# Editing a minibinder against a Strongyloidea ankyrin repeat protein

The target, an ankyrin repeat protein from Strongyloidea: MSDTVEKGRLSNKSEKGETETHSTDLLLENNAPAEHVVDEWLASGDVAKLEQLVLDGRGHLLKEKTAVNAASKEFLRGLTVYQSKIDAIHKAVEDGDVRRVKSLIDRQQLALARDSYGMTPLHKALLHGQTNTVRHLLAKYPQCVNATDHFHA

The starting minibinder: MAEKDIERLLKKAKKVKTEKDLEKWADEAYKVLKKMKNVKFPGSGIGDEDGNIYAMSMSKKKFKKLVMEFPEAVAQFLQRLLELLRRRRRRR

Backbone model:
């Protein structure tokens, strides 16, 4: 249980930001990692990246994968349960079961968890006309809507 | 054509300057989304072989209120629908 090392992550942030902006800041339309990048994450035990794949609705990229790294192995062992929780969130949103949505979404990352179509719980609520769920998500998890500015010119 | 309509809506969003503009935009967005209730999305798998997704059941009044309160959430949703529609065309 070595959680004390993670507090030094600030130095890694500044260096990481420069490696992702390849010339001209072109954004690939899928922005999905190549298979060899996923394999590198599995080999190195980069559980944060593996988890983000699942949260991005790309958990299928981990299907049938194995890992030698102990942390990756443990993450893969829990993958089905983790995916099931995300699926349950989307089902509760679809059904308009706001109480179940509140119970299942117990942290900010889950409020942003995408289904296989790339839809967040907010998008799913809008798709199915679940007004109370929309208001709940936006009130408690306003980050569901950040990053894009369609209305400012 | 839902794809063209959504593209037009997102383009028009950049020209919205007043609450009146936003209300007009909301009226147009509701019409587009209401038309989409029979639009097929690839890989939905729910219901039938065509993968139909239930699109819009919200009343116009409720929808407009949400647009006035959270316009960017609605636009982000429209952007996501546009991406899904473009993916459907690329499949063939």

All structures and binding effects described here were computed, not measured.

## Trial 1: Ala13 to Ile, Pro42 to Ala, Ala73 to Val

With Ala13 to Ile, Pro42 to Ala and Ala73 to Val, the binder's predicted grip loosened sharply, so the starting sequence remained the working design.

Ala13 had rested against the target's His150 and Phe151, Ala73 against its Leu138, and Pro42 had grazed its Tyr117. The variant could not be placed reliably on the target. Branched side chains may have crowded the snug alanine sites, but no single edit can be blamed.

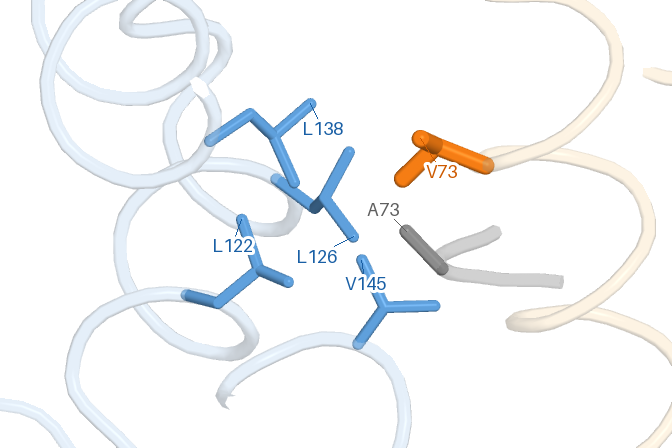
Ala73 to Val near the target's Leu126, Leu138 and Val145, with the old side chain gray, the new one orange and target residues blue. The close-ups each come from a single predicted structure, whose polar contacts are dashed; the text counts only contacts that most of the models share.

## Trial 2: Gly45 to Asn, Tyr54 to Val, Arg80 to Phe

Gly45 to Asn, Tyr54 to Val and Arg80 to Phe made the binder more potent in the prediction, and all three entered the working design.

Phe80 kept the arginine's packing on the target's Gly118, Met119 and His123 but gave up a backbone hydrogen bond to its Tyr117. Position 54 moved from the target's His128 to Leu127, while Asn45 found no steady partner. The binder also shifted, taking its Lys65 away from the target's like-charged Arg135. Better hydrophobic matching may have helped, though the edits share the credit.

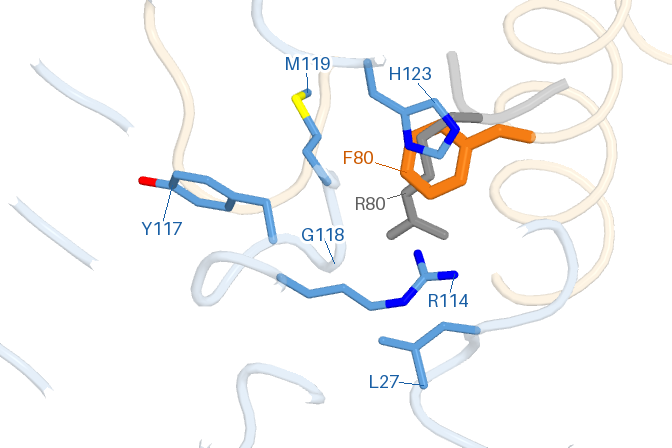
Arg80 to Phe beside the target's Tyr117, Gly118, Met119 and His123.

## Trial 3: Phe80 to Trp

In the modelled complex, the Phe80 to Trp variant bound about as favorably as the working design, and Phe stayed.

The binder repositioned, but tryptophan covered the same target residues, Gly118, Met119 and His123. This surface seems to accept a larger ring without rewarding it.

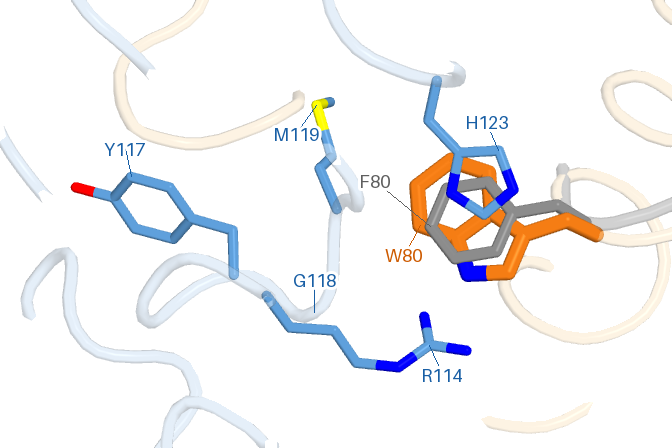
Phe80 to Trp by the target's Gly118, Met119 and His123, with the old binder laid onto the new pose.

## Trial 4: Arg87 to Met

Once Arg87 to Met was made, the binder was expected to hold on about as tightly as before. The edit was not kept.

Arg87, on the binder's fourth helix, had lain against the target's Leu28 and formed a salt bridge with its Glu29. Methionine only brushed the target's Asn30, suggesting that the salt bridge was worth little.

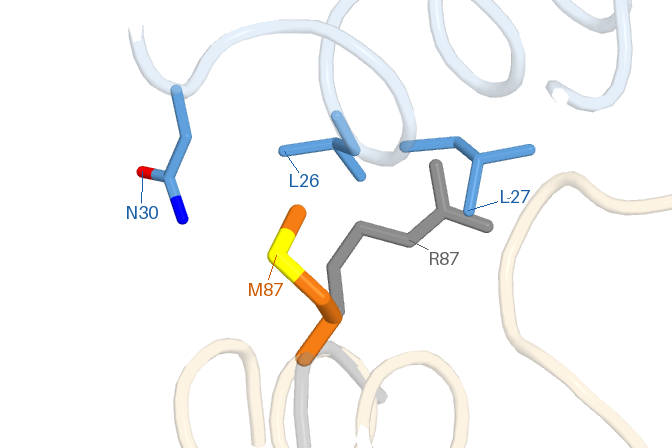
Arg87 to Met near the target's Leu26, Leu27 and Asn30, with the old binder laid onto the new pose.

## Trial 5: Phe41 to Leu, Phe80 to Leu, Glu83 to Asp

The computed grip slackened greatly with Phe41 to Leu, Phe80 to Leu and Glu83 to Asp, and none was retained.

Leu41 gained a contact with the target's Leu127, and position 83 traded the target's Leu26 and Leu28 for Leu27. Leu80 no longer reached the target's Gly118. As the binder shifted, its Phe70 also left the target's Val134, and its Phe77 left His123. Thinner packing along the fourth helix is one possible cause.

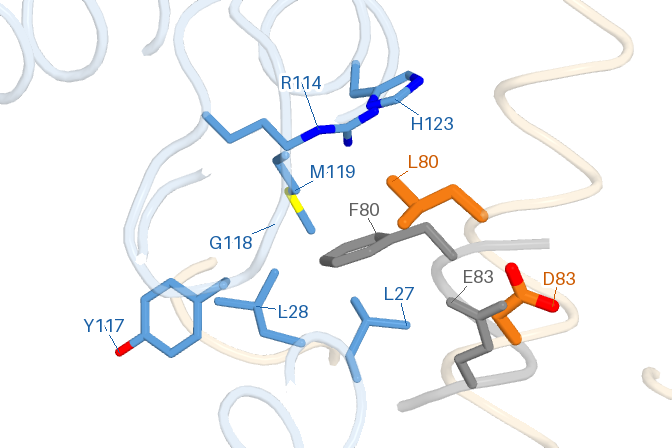
Phe80 to Leu and Glu83 to Asp near the target's Leu27, Leu28, Met119 and His123.

## Trial 6: Phe70 to Leu

Phe70 to Leu rendered the binder far less potent in the model and was discarded.

From the loop before the fourth helix, Phe70 had spanned the target's Val134, Arg135 and Leu138. Leucine missed Arg135, the binder moved, and its Lys62 lost a hydrogen bond to the backbone of the target's Gly129. Hydrophobicity alone was apparently insufficient: a broad ring can cover both aliphatic side chains and the arginine between them.

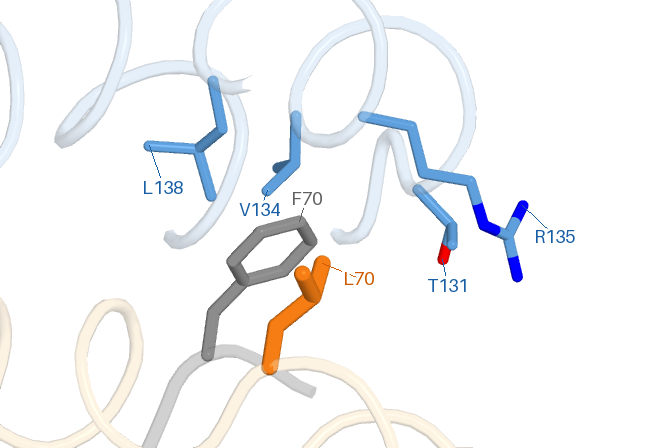
Phe70 to Leu against the target's Val134, Arg135 and Leu138.

## Trial 7: Glu23 to Asp, Asn45 to Ile, Phe80 to Arg

The variant with Glu23 to Asp, Asn45 to Ile and Phe80 to Arg was modelled as binding less favorably than the working design, which stood.

Position 23 still had no steady contact, and Ile45 reached the target's Tyr117. Arg80 kept its packing and added a salt bridge to the target's Glu29 and backbone hydrogen bonds to Tyr117 and Gly118, but approached the target's positive Arg114. Repulsion and the cost of shedding water may have outweighed those bonds, though the arginine's effect was not isolated.

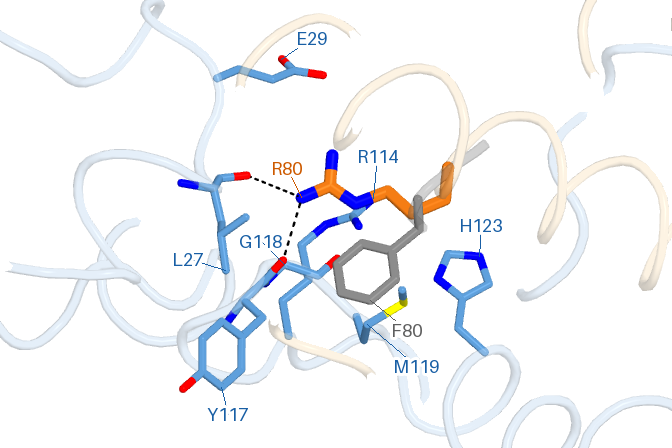
Phe80 to Arg among the target's Glu29, Arg114, Tyr117 and Gly118.

## Trial 8: Val54 to Tyr, Phe70 to Asn, Glu83 to Phe

After Val54 to Tyr, Phe70 to Asn and Glu83 to Phe, the binder was predicted to hold the target more loosely. The edits were dropped.

Tyr54 stayed on the target's Leu127 and added a backbone hydrogen bond, while Phe83 kept the target's Leu28 but lost Leu26. Asn70 touched only Leu138 of the target's helix, and the binder's Lys62 again lost its hydrogen bond. Removing the ring at 70 is a plausible cause.

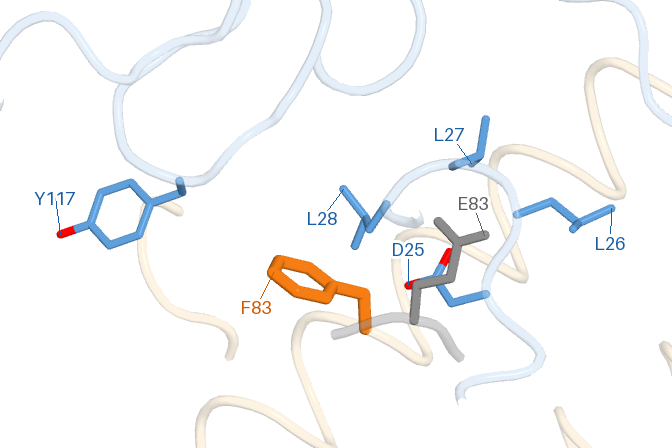
Glu83 to Phe near the target's Leu26, Leu27 and Leu28.

## Trial 9: Gly47 to Asp

The predicted grip of the Gly47 to Asp variant tightened, and it became the working design.

Neither residue at this loop position touched the target steadily, so contacts do not explain the gain. Aspartate might restrain the loop or alter longer-range electrostatics.

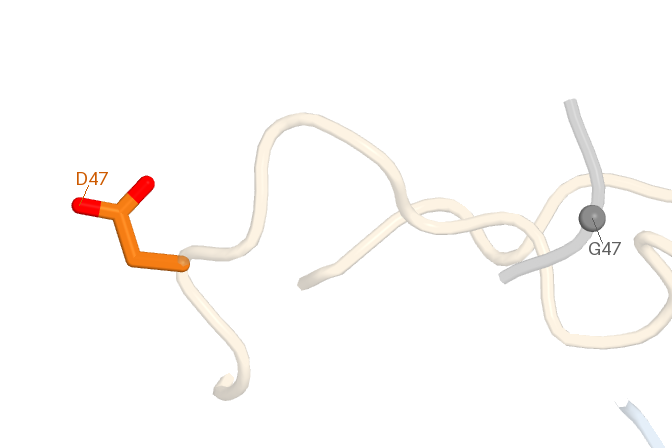
Gly47 to Asp, with the old binder laid onto the new pose and no target residue close enough to draw.

## Trial 10: Asp48 to Ile, Met58 to Val, Arg87 to Trp

Asp48 to Ile, Met58 to Val and Arg87 to Trp left predicted potency about level, and were not adopted.

Position 48 still lacked a steady partner. Val58 kept methionine's contact with the target's Gly129 and added His128. Arg87 now only skimmed the target's Asn30, and tryptophan likewise skimmed its Glu29. Extra hydrophobicity presumably buys little where so little is buried.

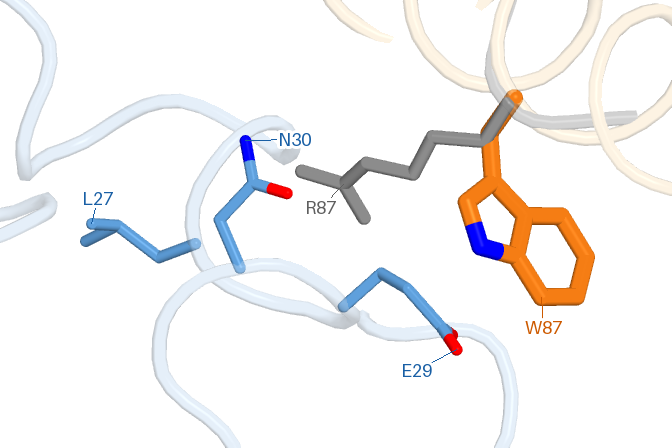
Arg87 to Trp near the target's Leu27, Glu29 and Asn30.

## Trial 11: Phe77 to Leu

In the computed complex, the Phe77 to Leu variant bound more favorably and took over as the working design.

Both side chains packed against the target's His123, Leu126 and Leu127. With leucine, the binder's Ala73 also reached the target's Leu126 and its Asn45 reached His60, although its Arg87 neared the target's like-charged Arg58. The smaller side chain may have let the fourth helix seat better.

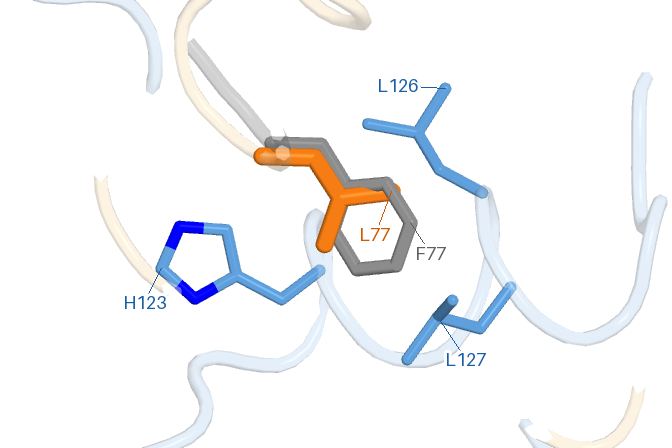
Phe77 to Leu against the target's His123, Leu126 and Leu127.

## Trial 12: Glu72 to Asp

With Glu72 to Asp in place, the binder was expected to hold about as firmly as the working design, and Glu stayed.

Glu72 had hydrogen-bonded to the target's His150 while sitting near its negative Asp149. The shorter aspartate lost both bonding and repulsion, and the binder's Gln76 gained hydrogen bonds to the target's His123 and Cys144. These changes may have cancelled out.

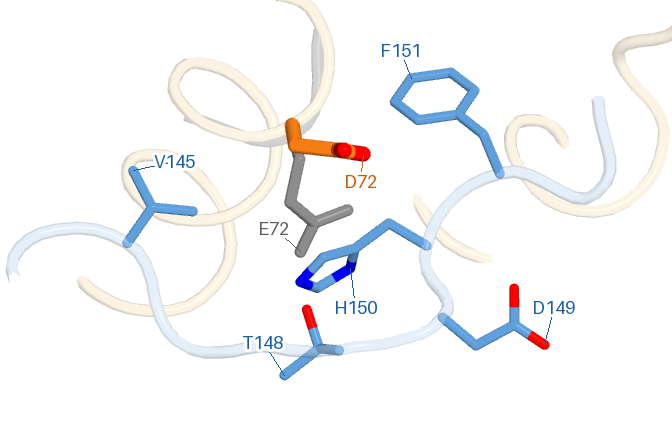
Glu72 to Asp near the target's Asp149, His150 and Phe151.

## Trial 13: Ile53 to Leu

Ile53 to Leu loosened the modelled grip and was set aside.

Isoleucine in this loop had nestled against the target's Tyr117 and Met119, whereas leucine merely grazed its Leu127. The two are isomers, so shape probably mattered more than hydrophobicity.

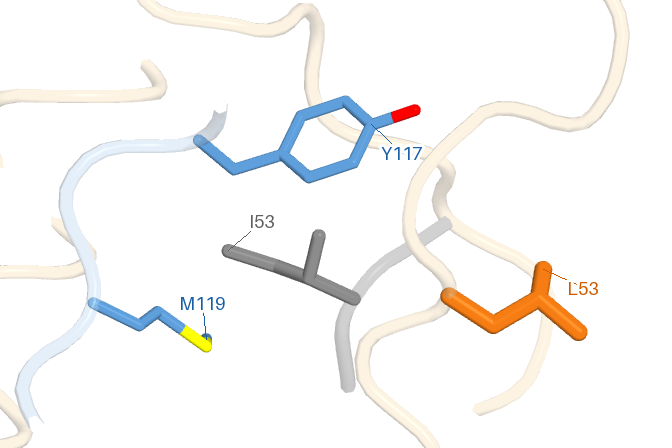
Ile53 to Leu beside the target's Tyr117 and Met119.

## Trial 14: Arg87 to Ser

Arg87 to Ser lowered the binder's predicted potency, so Arg remained.

Serine escaped the repulsion from the target's Arg58 and brushed its Asn30. But the binder shifted, its Ser44 losing hydrogen bonds to the target's Ser116 and its Asn45 leaving His60. Since methionine and tryptophan had been tolerated in earlier designs, size or helix stability may matter more here than charge.

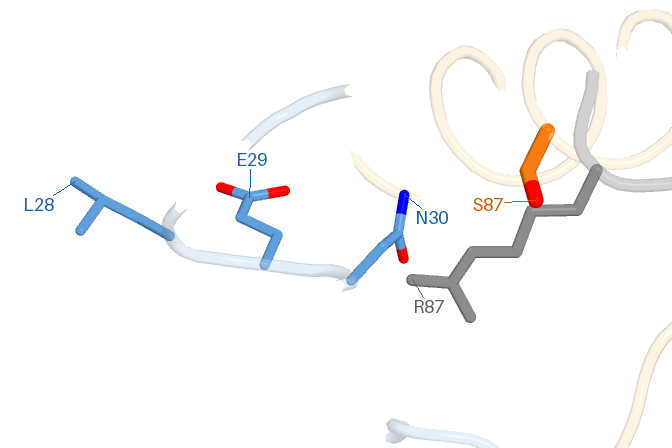
Arg87 to Ser near the target's Leu28, Glu29 and Asn30.

## Trial 15: Ala13 to Ile, Phe70 to Ile, Ala75 to Ser

The variant carrying Ala13 to Ile, Phe70 to Ile and Ala75 to Ser bound far less favorably in the model and was rejected.

Both alanines had packed on the target's His150 and Phe151, and neither replacement made steady contact. Ile70 kept the target's Arg135 and Leu138 but lost Val134. Disturbing two separate patches probably cost dearly, though the shares are unknown.

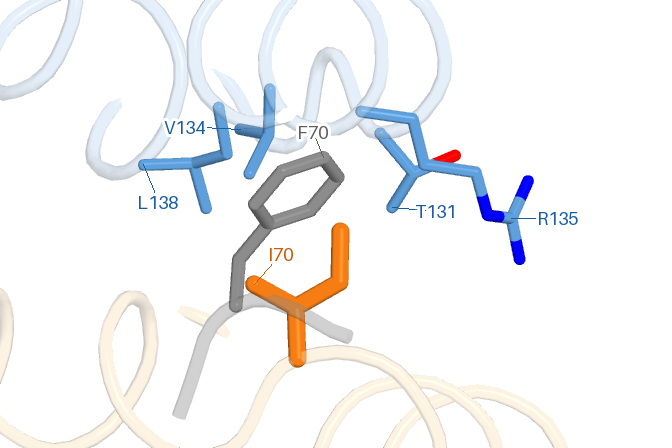
Phe70 to Ile against the target's Val134, Arg135 and Leu138.

## Trial 16: Ala55 to Gly

Once Ala55 to Gly was made, the binder's expected hold weakened, and the working design was unchanged.

Alanine had only lightly touched the target's Leu127 and His128. Glycine lost that touch, and the binder's Ser44 and Asn45 lost their links to the target's Ser116 and His60. A floppier loop could explain these distant losses.

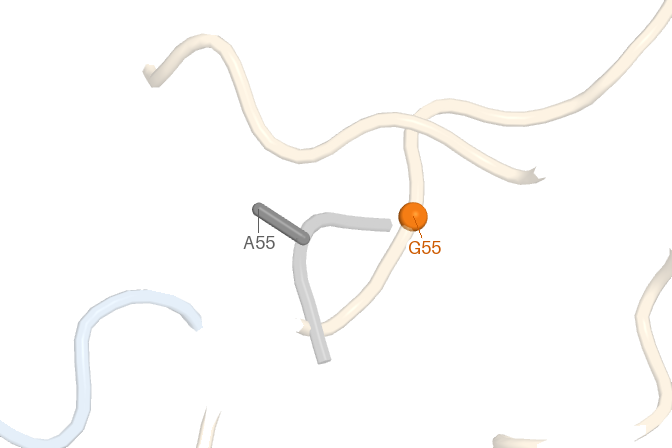
Ala55 to Gly, with the old binder laid onto the new pose and no target residue close enough to draw.

## The final design

The best design overall came from trial 11: MAEKDIERLLKKAKKVKTEKDLEKWADEAYKVLKKMKNVKFPGSNIDDEDGNIVAMSMSKKKFKKLVMEFPEAVAQLLQFLLELLRRRRRRR

It carried Gly45 to Asn, Gly47 to Asp, Tyr54 to Val, Phe77 to Leu and Arg80 to Phe. Its interface was modelled confidently, and it was predicted to bind far better than the start.

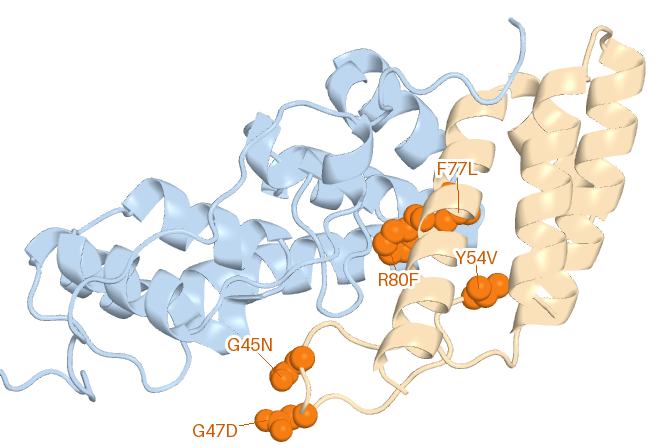
The final complex, with the target pale blue, the binder pale orange and side chains that differ from the start as orange spheres.

## What this target wants from a binder

The predictions favored hydrophobic side chains of particular shapes. Binder position 70 did best with phenylalanine across the target's Val134, Arg135 and Leu138, and position 77 with leucine against its His123, Leu126 and Leu127. Position 80 suited an aromatic ring over the target's Gly118, Met119 and His123, and position 53 suited isoleucine against its Tyr117 and Met119.

The target's His150 and Phe151 were enclosed by binder residues including Leu10, Ala13, Trp25 and Ala75. The predictions leaned toward keeping alanine at 13, 73 and 75, although these were only changed alongside other edits.

In the binder's loop, they favored Asp47 and Ala55 over glycine, despite little direct contact. They argued against a smaller side chain at 70 or serine at 87, and gave little reason to chase salt bridges with the target's Glu29.